# Nanobody contacts with a Pseudomonas exodeoxyribonuclease VII small subunit

A glutamate at the end of a helix stands out in the largely hydrophobic site considered here, on the putative exodeoxyribonuclease VII small subunit of Pseudomonas. The binder is a 116-residue nanobody. All structures and binding effects described below are computed, and none has been measured.

Target sequence: MSSDVRATYEENAAFIKATVERLERGEVSIDELESIAAQMSQSFQFCQDRLAKTRQVVAETMKQAAPASDC

Starting nanobody: QVQLQESGGGLVQPGGSLRLSCAASGDLSGLIMMGWYRQSPGKQRELVATIFNRGFEIHVYSVKGRFTISRENAKNAWYLQMNSLKPEDTGVYYCHAMFGGSRGSWGQGTQVTVSS

Predicted complex (target, then binder):
């Protein structure tokens, strides 16, 4: 993902939340909408990639810990 | 190019329901969002609801809880279920395909009239 807009999970999540709120309030014009759609898509992908990576690391860690204790 | 066709509009009484359909044909590669807009006489088109191609939905506050946007992937079709209709919901409803950085595509619209 490009780092030219938002660099962290928190920044991308905040952008998504703020943009959803603007859309719900009707504060995004038709002229802005294609650009907003593109930016939302980028931030969503950034957050999904970070969550998928985190889920993978947690799953591998728990497999290594779990066989020693109970399974 | 993408072609969009709306259907399902009509005349209903306040409190009634309608289901709008938007059928898409052509190249949907790169589709990011589909939106429903409405235009009342003398007003600009305004967003009603939108859905990302990956599935999450956004509704404007004035319709939240009453309207539901959805997608049927097998038919390249999007729907707007409109419940508890009010006279202020009257207008021409358009669907709009958004590809981020290229011109979007609009349907021709379907009339919704809520009147006793």
């Amino acid at each position: 993902m490009s780092s030219d807009v938002r660099a962290t999970y928190e920044e991308n999540a905040a952008f998504i939340k703020a943009t959803v709120e603007r859309l719900e309030r009707g504060e995004v014009s038709i002229d802005e909408l294609e650009s907003i759609a593109a930016q939302m898509s980028q931030s969503f992908q950034f957050c999904q990639d970070r969550l998928a990576k985190t889920r993978q690391v947690v799953a591998e860690t728990m497999k290594q810990a779990a066989p020693a204790s109970d399974c | 190019q993408v072609q969009l066709q709306e259907s399902g509009g009509g005349l209903v009484q306040p409190g009634g329901s309608l289901r709008l359909s938007c059928a898409a044909s052509g190249d949907l590669s790169g589709l990011i969002m589909m939106g429903w807009y409405r235009q009342s006489p003398g007003k600009q088109r305004e967003l009603v609801a939108t859905i990302f191609n990956r599935g999450f939905e956004i509704h404007v506050y004035s319709v939240k809880g009453r309207f539901t946007i959805s997608r049927e992937n097998a038919k390249n079709a999007w729907y707007l279920q409109m419940n508890s209709l009010k006279p202020e919901d009257t207008g021409v409803y358009y669907c709009h395909a958004m590809f981020g950085g290229s011109r979007g595509s609009w349907g021709q619209g379907t009339q919704v009239t809520v009147s006793s």

Numbering is sequential along each chain rather than by an antibody scheme. The glutamate is target E24, which initially hydrogen-bonds with binder Y61 and forms a salt bridge with binder K64. Each round edits the working design, meaning the best nanobody so far, and is compared with it.

## The CDR loops around target A37

Round 1 makes M33F in CDR1 and R103F in CDR3. M33 rests on target A37, while R103 has no stable contact. The variant is predicted to be a much weaker binder. It cannot be placed reliably on the target, so crowding by the rigid ring at 33 is only a conjecture.

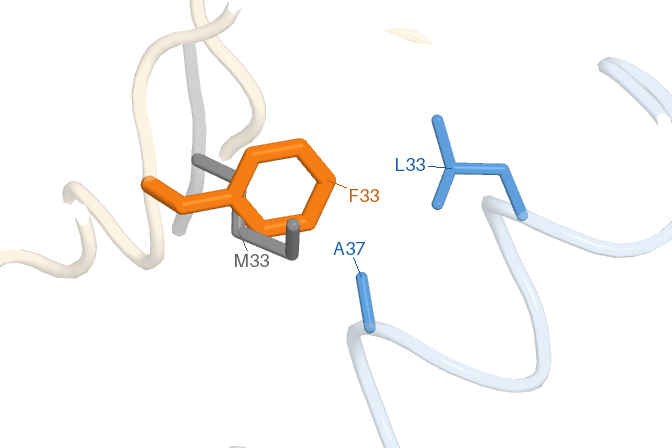
M33F near target L33 and A37, with the old side chain gray, the new one orange and target residues blue. Only one of the repeated predictions is pictured each time, with dashes for its possible hydrogen bonds; the text goes by what most predictions agree on, which may be fewer bonds.

Round 2 makes G100K and G104S in CDR3. G100 grazes target E34 and A38, and G104 has no lasting contact. Modeling suggests that the binder loses affinity. No dependable pose emerges; the loop may need the flexibility or small size of glycine.

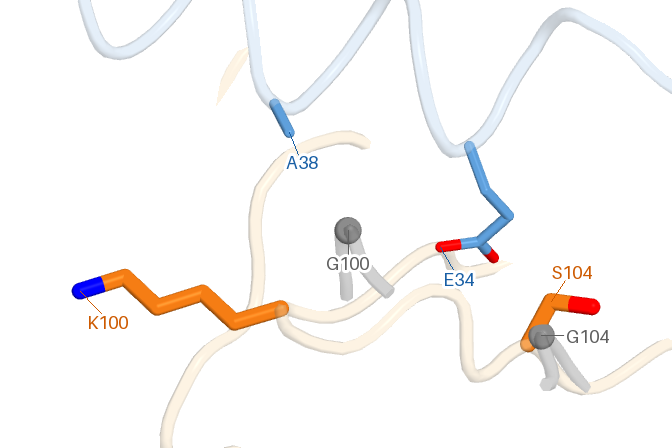
G100K and G104S, laid onto the earlier design's pose, with target E34 and A38.

Round 3 combines F52L in CDR2 with G100F. F52 lies against target M40, and G100 skims target E34 and A38. Judged against the working design, the pair is expected to diminish binding. The pose is again uncertain, and either the lost ring or the bulkier CDR3 could be responsible.

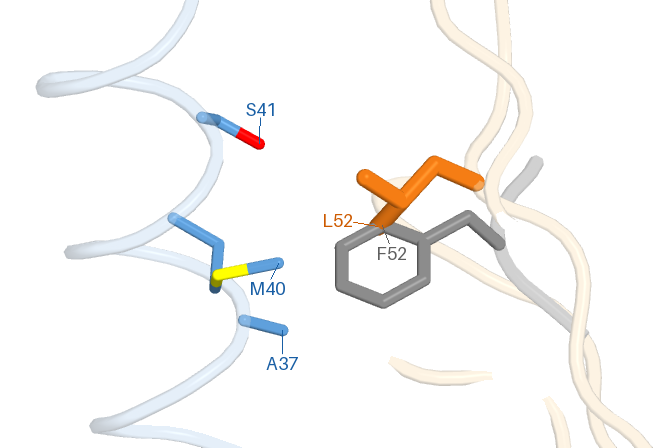
F52L with target A37, M40 and S41.

Round 4 makes I32F and M98Q. I32 touches target A37 and S41, and M98, in CDR3, meets target E34. The predicted effect on affinity is detrimental. Without a trustworthy pose, added bulk at 32 cannot be separated from added polarity at 98. The starting nanobody remains the working design.

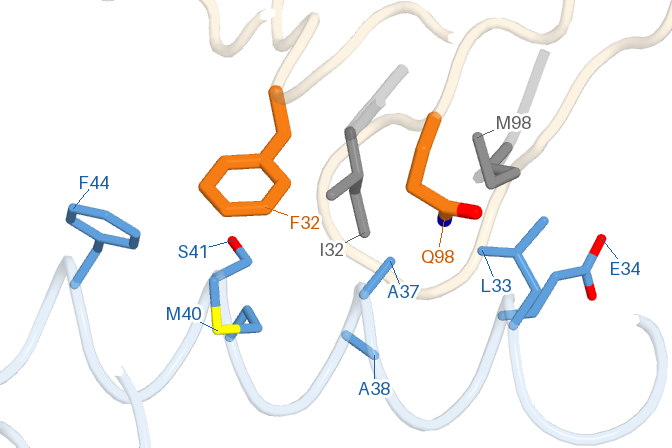
I32F and M98Q along the target helix from L33 to F44.

## The CDR2 tip and neighboring positions

Round 5 makes R54F and F56L. R54 has no persistent partner, while F56 contacts target V20 and F44. The variant is a stronger binder in the model, and both edits are carried forward. F54 now meets target F44, and L56 only brushes target V20 and M40. F52 gains target A37 as I32 loses target S41. The tip may present a ring to target F44 better from 54 than from 56, though neither edit is tested alone.

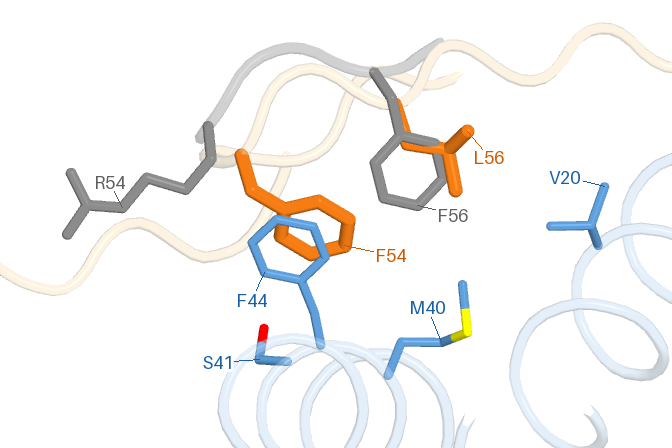
R54F and F56L with target V20, M40, S41 and F44.

Round 6 makes M33E and N53R. M33 now sits against target L33 and A37, and N53 has no regular contact. Modeling suggests a loss of affinity. E33 scarcely reaches either target residue, and R53 finds no partner. A carboxylate is probably a poor substitute for methionine on this nonpolar patch.

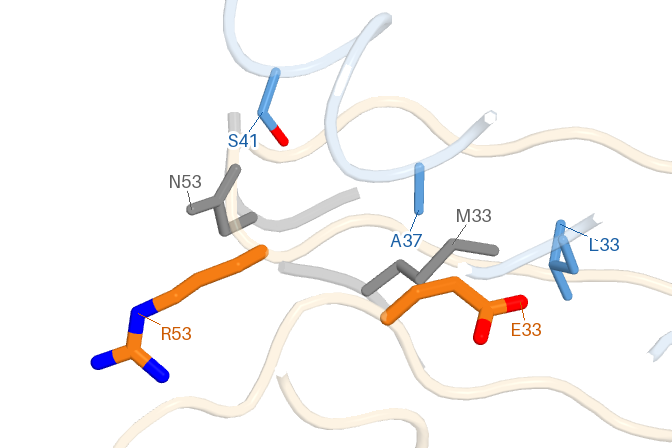
M33E and N53R with target L33, A37 and S41.

Round 7 makes F54H and L56S, replacing the ring on target F44 and the leucine that brushes target V20 and M40. Relative to the working design, predicted binding is diminished. Both new residues touch target F44, while F52 loses target A37. Contact alone seems insufficient, as polar groups gain less from burial against a phenyl ring.

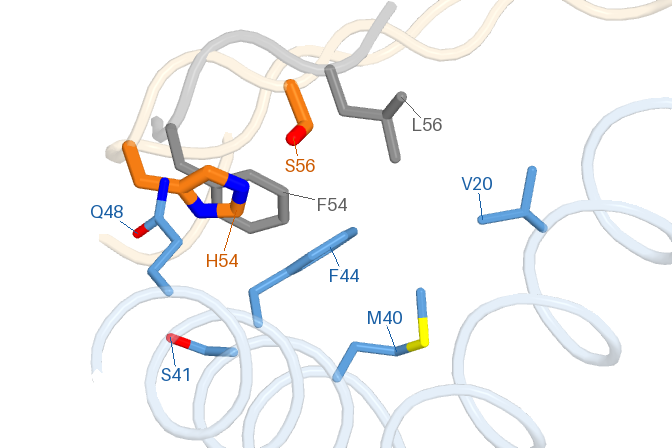
F54H and L56S with target V20, M40, S41, F44 and Q48.

## CDR1 and the surface from target V20 to A38

Round 8 makes I32L and S102D. I32 rests on target A37, and S102 has a backbone hydrogen bond with target E34. No real effect on affinity is expected, and the edits are set aside. L32 extends to target A38, while D102 brings a negative charge close to target E34. Extra packing and repulsion may cancel, or both may be minor.

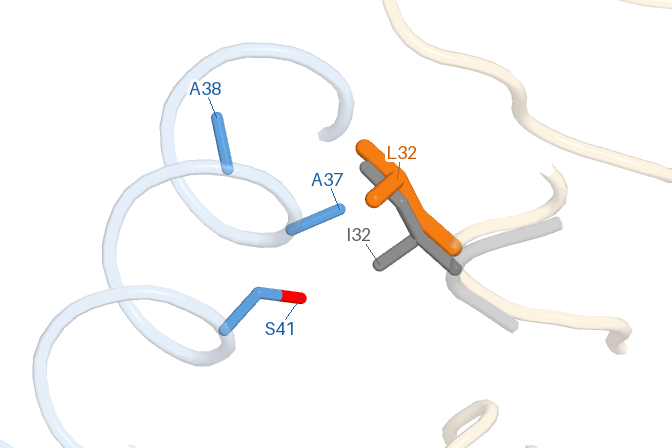
I32L with target A37, A38 and S41.

Round 9 makes I32M and L56I, where I32 touches target A37 and L56 lightly meets target V20 and M40. The variant is predicted to be about as effective as the working design, which stands. M32 adds target A38, and I56 contacts target F44. Both positions appear to tolerate some exchange among hydrophobic side chains of similar size.

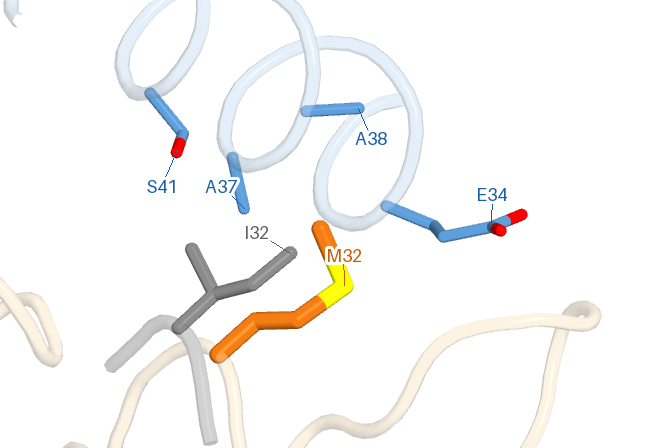
I32M with target E34, A37, A38 and S41.

Round 10 pairs I32L with I58V. I32 lies on target A37, and I58, in CDR2, on target V20 and L23. Modeling suggests a gain in affinity, and both edits enter the working design. L32 again reaches target A38, and V58 adds target E24 to its partners. F54 gains target M40 and S102 hydrogen-bonds to target E34, although F52 loses target A37. Since I32L belonged to a neutral pair in round 8, the shorter valine is the likelier cause, perhaps allowing a closer approach, but it is not isolated.

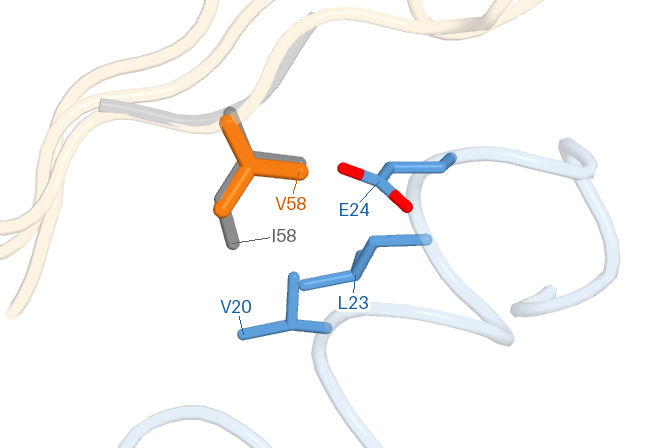
I58V with target V20, L23 and E24.

Round 11 makes M34L and N53G. Binder M34 has no consistent contact, and N53 just reaches target S41. Against the working design, the pair confers essentially no predicted change and is not kept. Neither new residue engages the target, which fits a peripheral role, though binder Y37 picks up target L33.

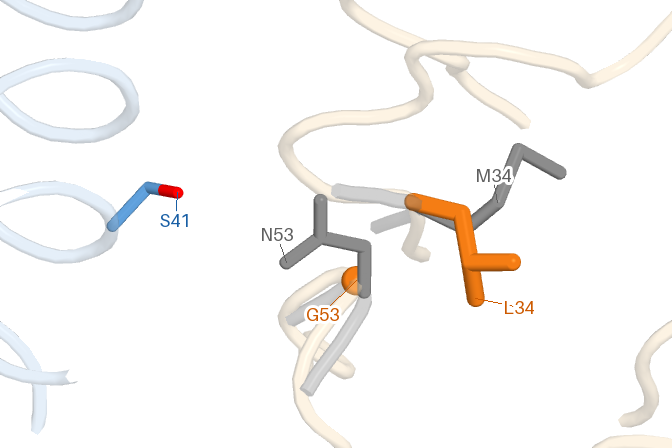
N53G and M34L with target S41.

## CDR3 and CDR2 along target L33 to M40

Round 12 makes L31A, N53G, M98I and S102G. L31 has no settled contact and N53 grazes target S41; M98 presses on target E34, to which S102 hydrogen-bonds. The computed effect on affinity is beneficial, and all four edits are carried forward. I98 spans target L33, E34 and A37, while G102 gives up the hydrogen bond and A31 and G53 stay clear of the target. M33 and F52 gain target I36, although M33 loses target L33 and L32 loses target A38. A better fit of branched isoleucine against the helix is plausible, but the credit belongs to the set.

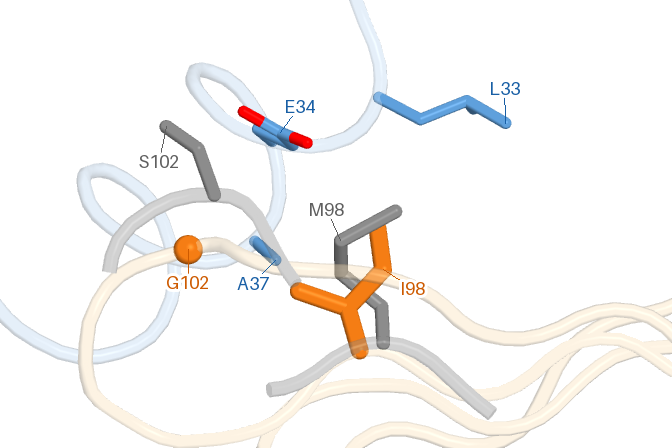
M98I and S102G with target L33, E34 and A37.

Round 13 makes T50Y and I98M. T50 has no steady partner, whereas I98 covers target L33, E34 and A37. The variant is predicted to be a far weaker binder. Y50 meets target L23, which binder L47 loses. M98 misses target A37, and M33 and F52 leave target I36. New backbone hydrogen bonds from G101 and G102 to target E34 apparently cannot offset the disturbed packing.

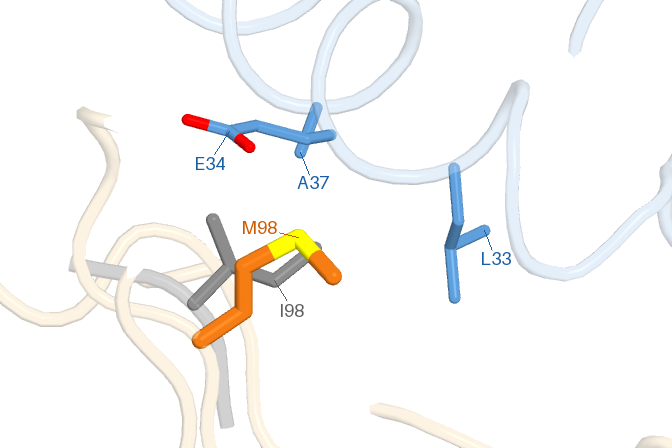
I98M with target L33, E34 and A37.

Round 14 makes F52H, F54Y, L56H and I98D. F52 contacts target L23, I36 and M40, and F54 contacts target M40, S41 and F44. L56 skims target I16, V20 and M40, and I98 holds target L33, E34 and A37. Modeling suggests a large loss of affinity, and gives no credible pose. Every edit adds polarity against a mostly nonpolar surface, and D98 could also repel target E34.

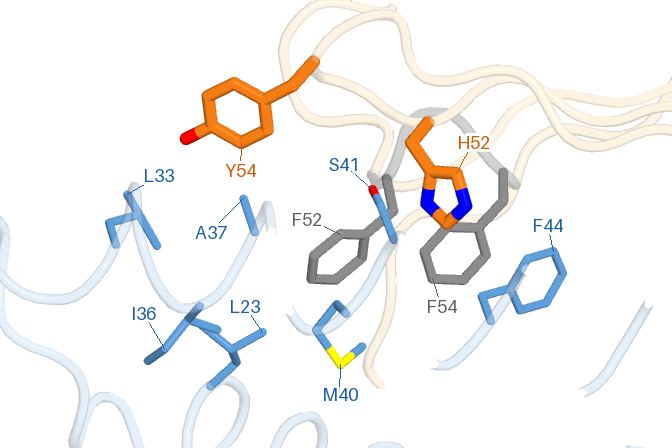
F52H and F54Y with target L23, I36, M40, F44 and their neighbors.

Round 15 makes T50P, I98L, G102R and G104S. T50 is out of contact, I98 sits on target L33, E34 and A37, and both glycines brush target E34. Compared with the working design, predicted binding is greatly diminished. L98 misses target A37, R102 forms no salt bridge, and P50 and S104 have no stable partner. As in round 13, contacts with target I36 and between binder L47 and target L23 disappear. Proline may also distort the strand at 50.

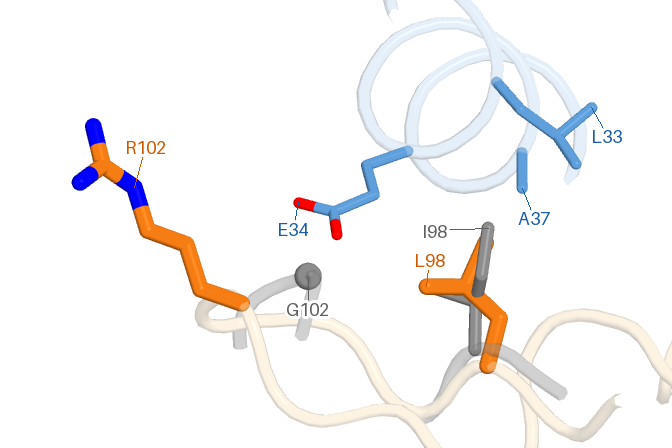
I98L and G102R with target L33, E34 and A37.

Round 16 makes M33I and F52K. M33 lies on target I36 and A37, and F52 on target L23, I36 and M40. The expected effect on affinity is strongly detrimental. No pose is reliable, but burying lysine's charge among hydrophobic residues would be costly, and branching at 33 may contribute.

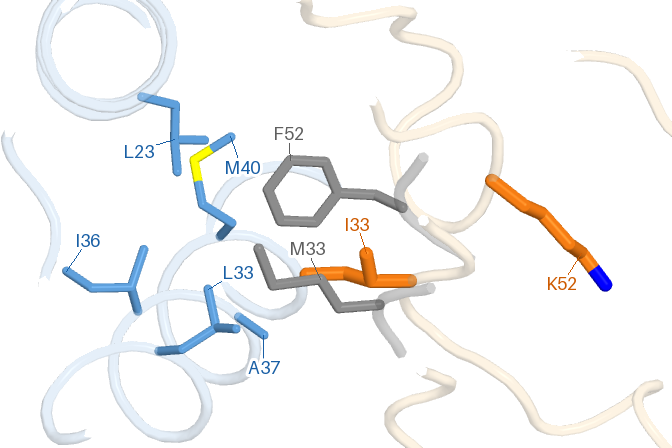
M33I and F52K with target L23, L33, I36, A37 and M40.

Round 17 makes F52W and I98L. F52 bridges target L23, I36 and M40, and I98 spans target L33, E34 and A37. The variant is modeled as a weaker binder. W52 keeps the old partners and adds target A37, but L98 loses that residue and M33 shifts from target I36 and A37 to target L33. The larger ring may displace its neighbors, or leucine may fit less well than isoleucine.

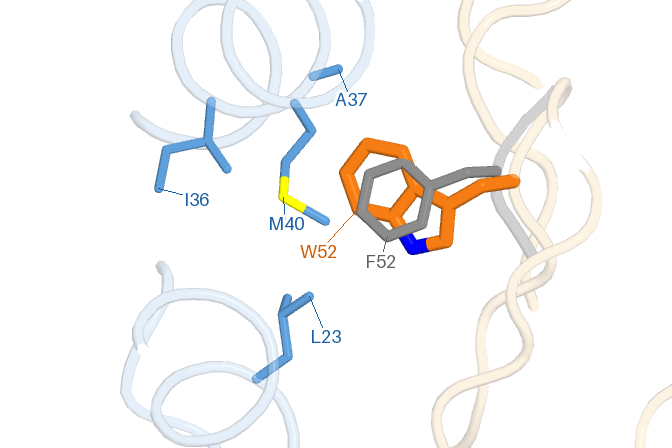
F52W with target L23, I36, A37 and M40.

## What the predictions favor

The best design is that of round 12, carrying L31A, I32L, N53G, R54F, F56L, I58V, M98I and S102G. It is predicted to bind far better than the start, with a confidently modeled interface.

Final nanobody: QVQLQESGGGLVQPGGSLRLSCAASGDLSGALMMGWYRQSPGKQRELVATIFGFGLEVHVYSVKGRFTISRENAKNAWYLQMNSLKPEDTGVYYCHAIFGGGRGSWGQGTQVTVSS

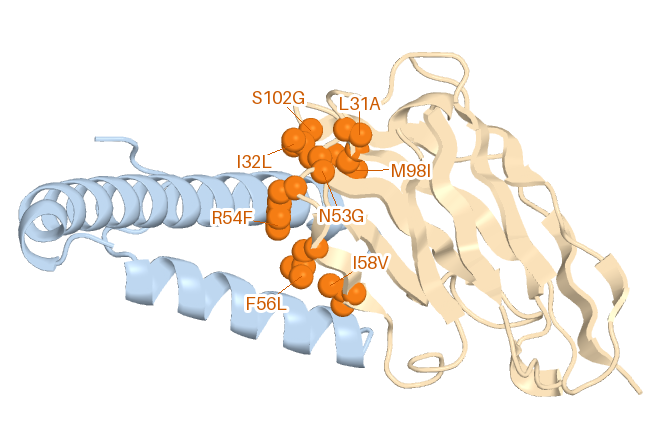
The final complex, with the target pale blue, the binder pale orange and side chains that differ from the start as orange spheres.

The predictions favor closely fitted hydrophobic side chains, with the caveat that edits were always tested in groups. These are phenylalanine at binder 52 against target L23, I36 and M40, and at 54 against target M40, S41 and F44. Methionine at 33 covers target I36 and A37, and isoleucine at 98 covers target L33, E34 and A37. Valine suits 58, beside target V20 and L23, while 32 and 56 accept medium-sized nonpolar residues.

The framework contacts were never edited, so their importance is untested. Binder Y61 and K64 supply the hydrogen bonds and salt bridge at target E24, and binder Y37, L47 and W106 meet target L33, L23 and I30, respectively.

The changes to avoid, on these predictions, are polar or charged residues on the hydrophobic face, rings at 32 or 33, tryptophan at 52, tyrosine or proline at 50, and larger replacements for the glycines at 100 and 104. Additional hydrogen bonds to target E34 appear to be worth less than preserving the packing around target L23, I36 and A37.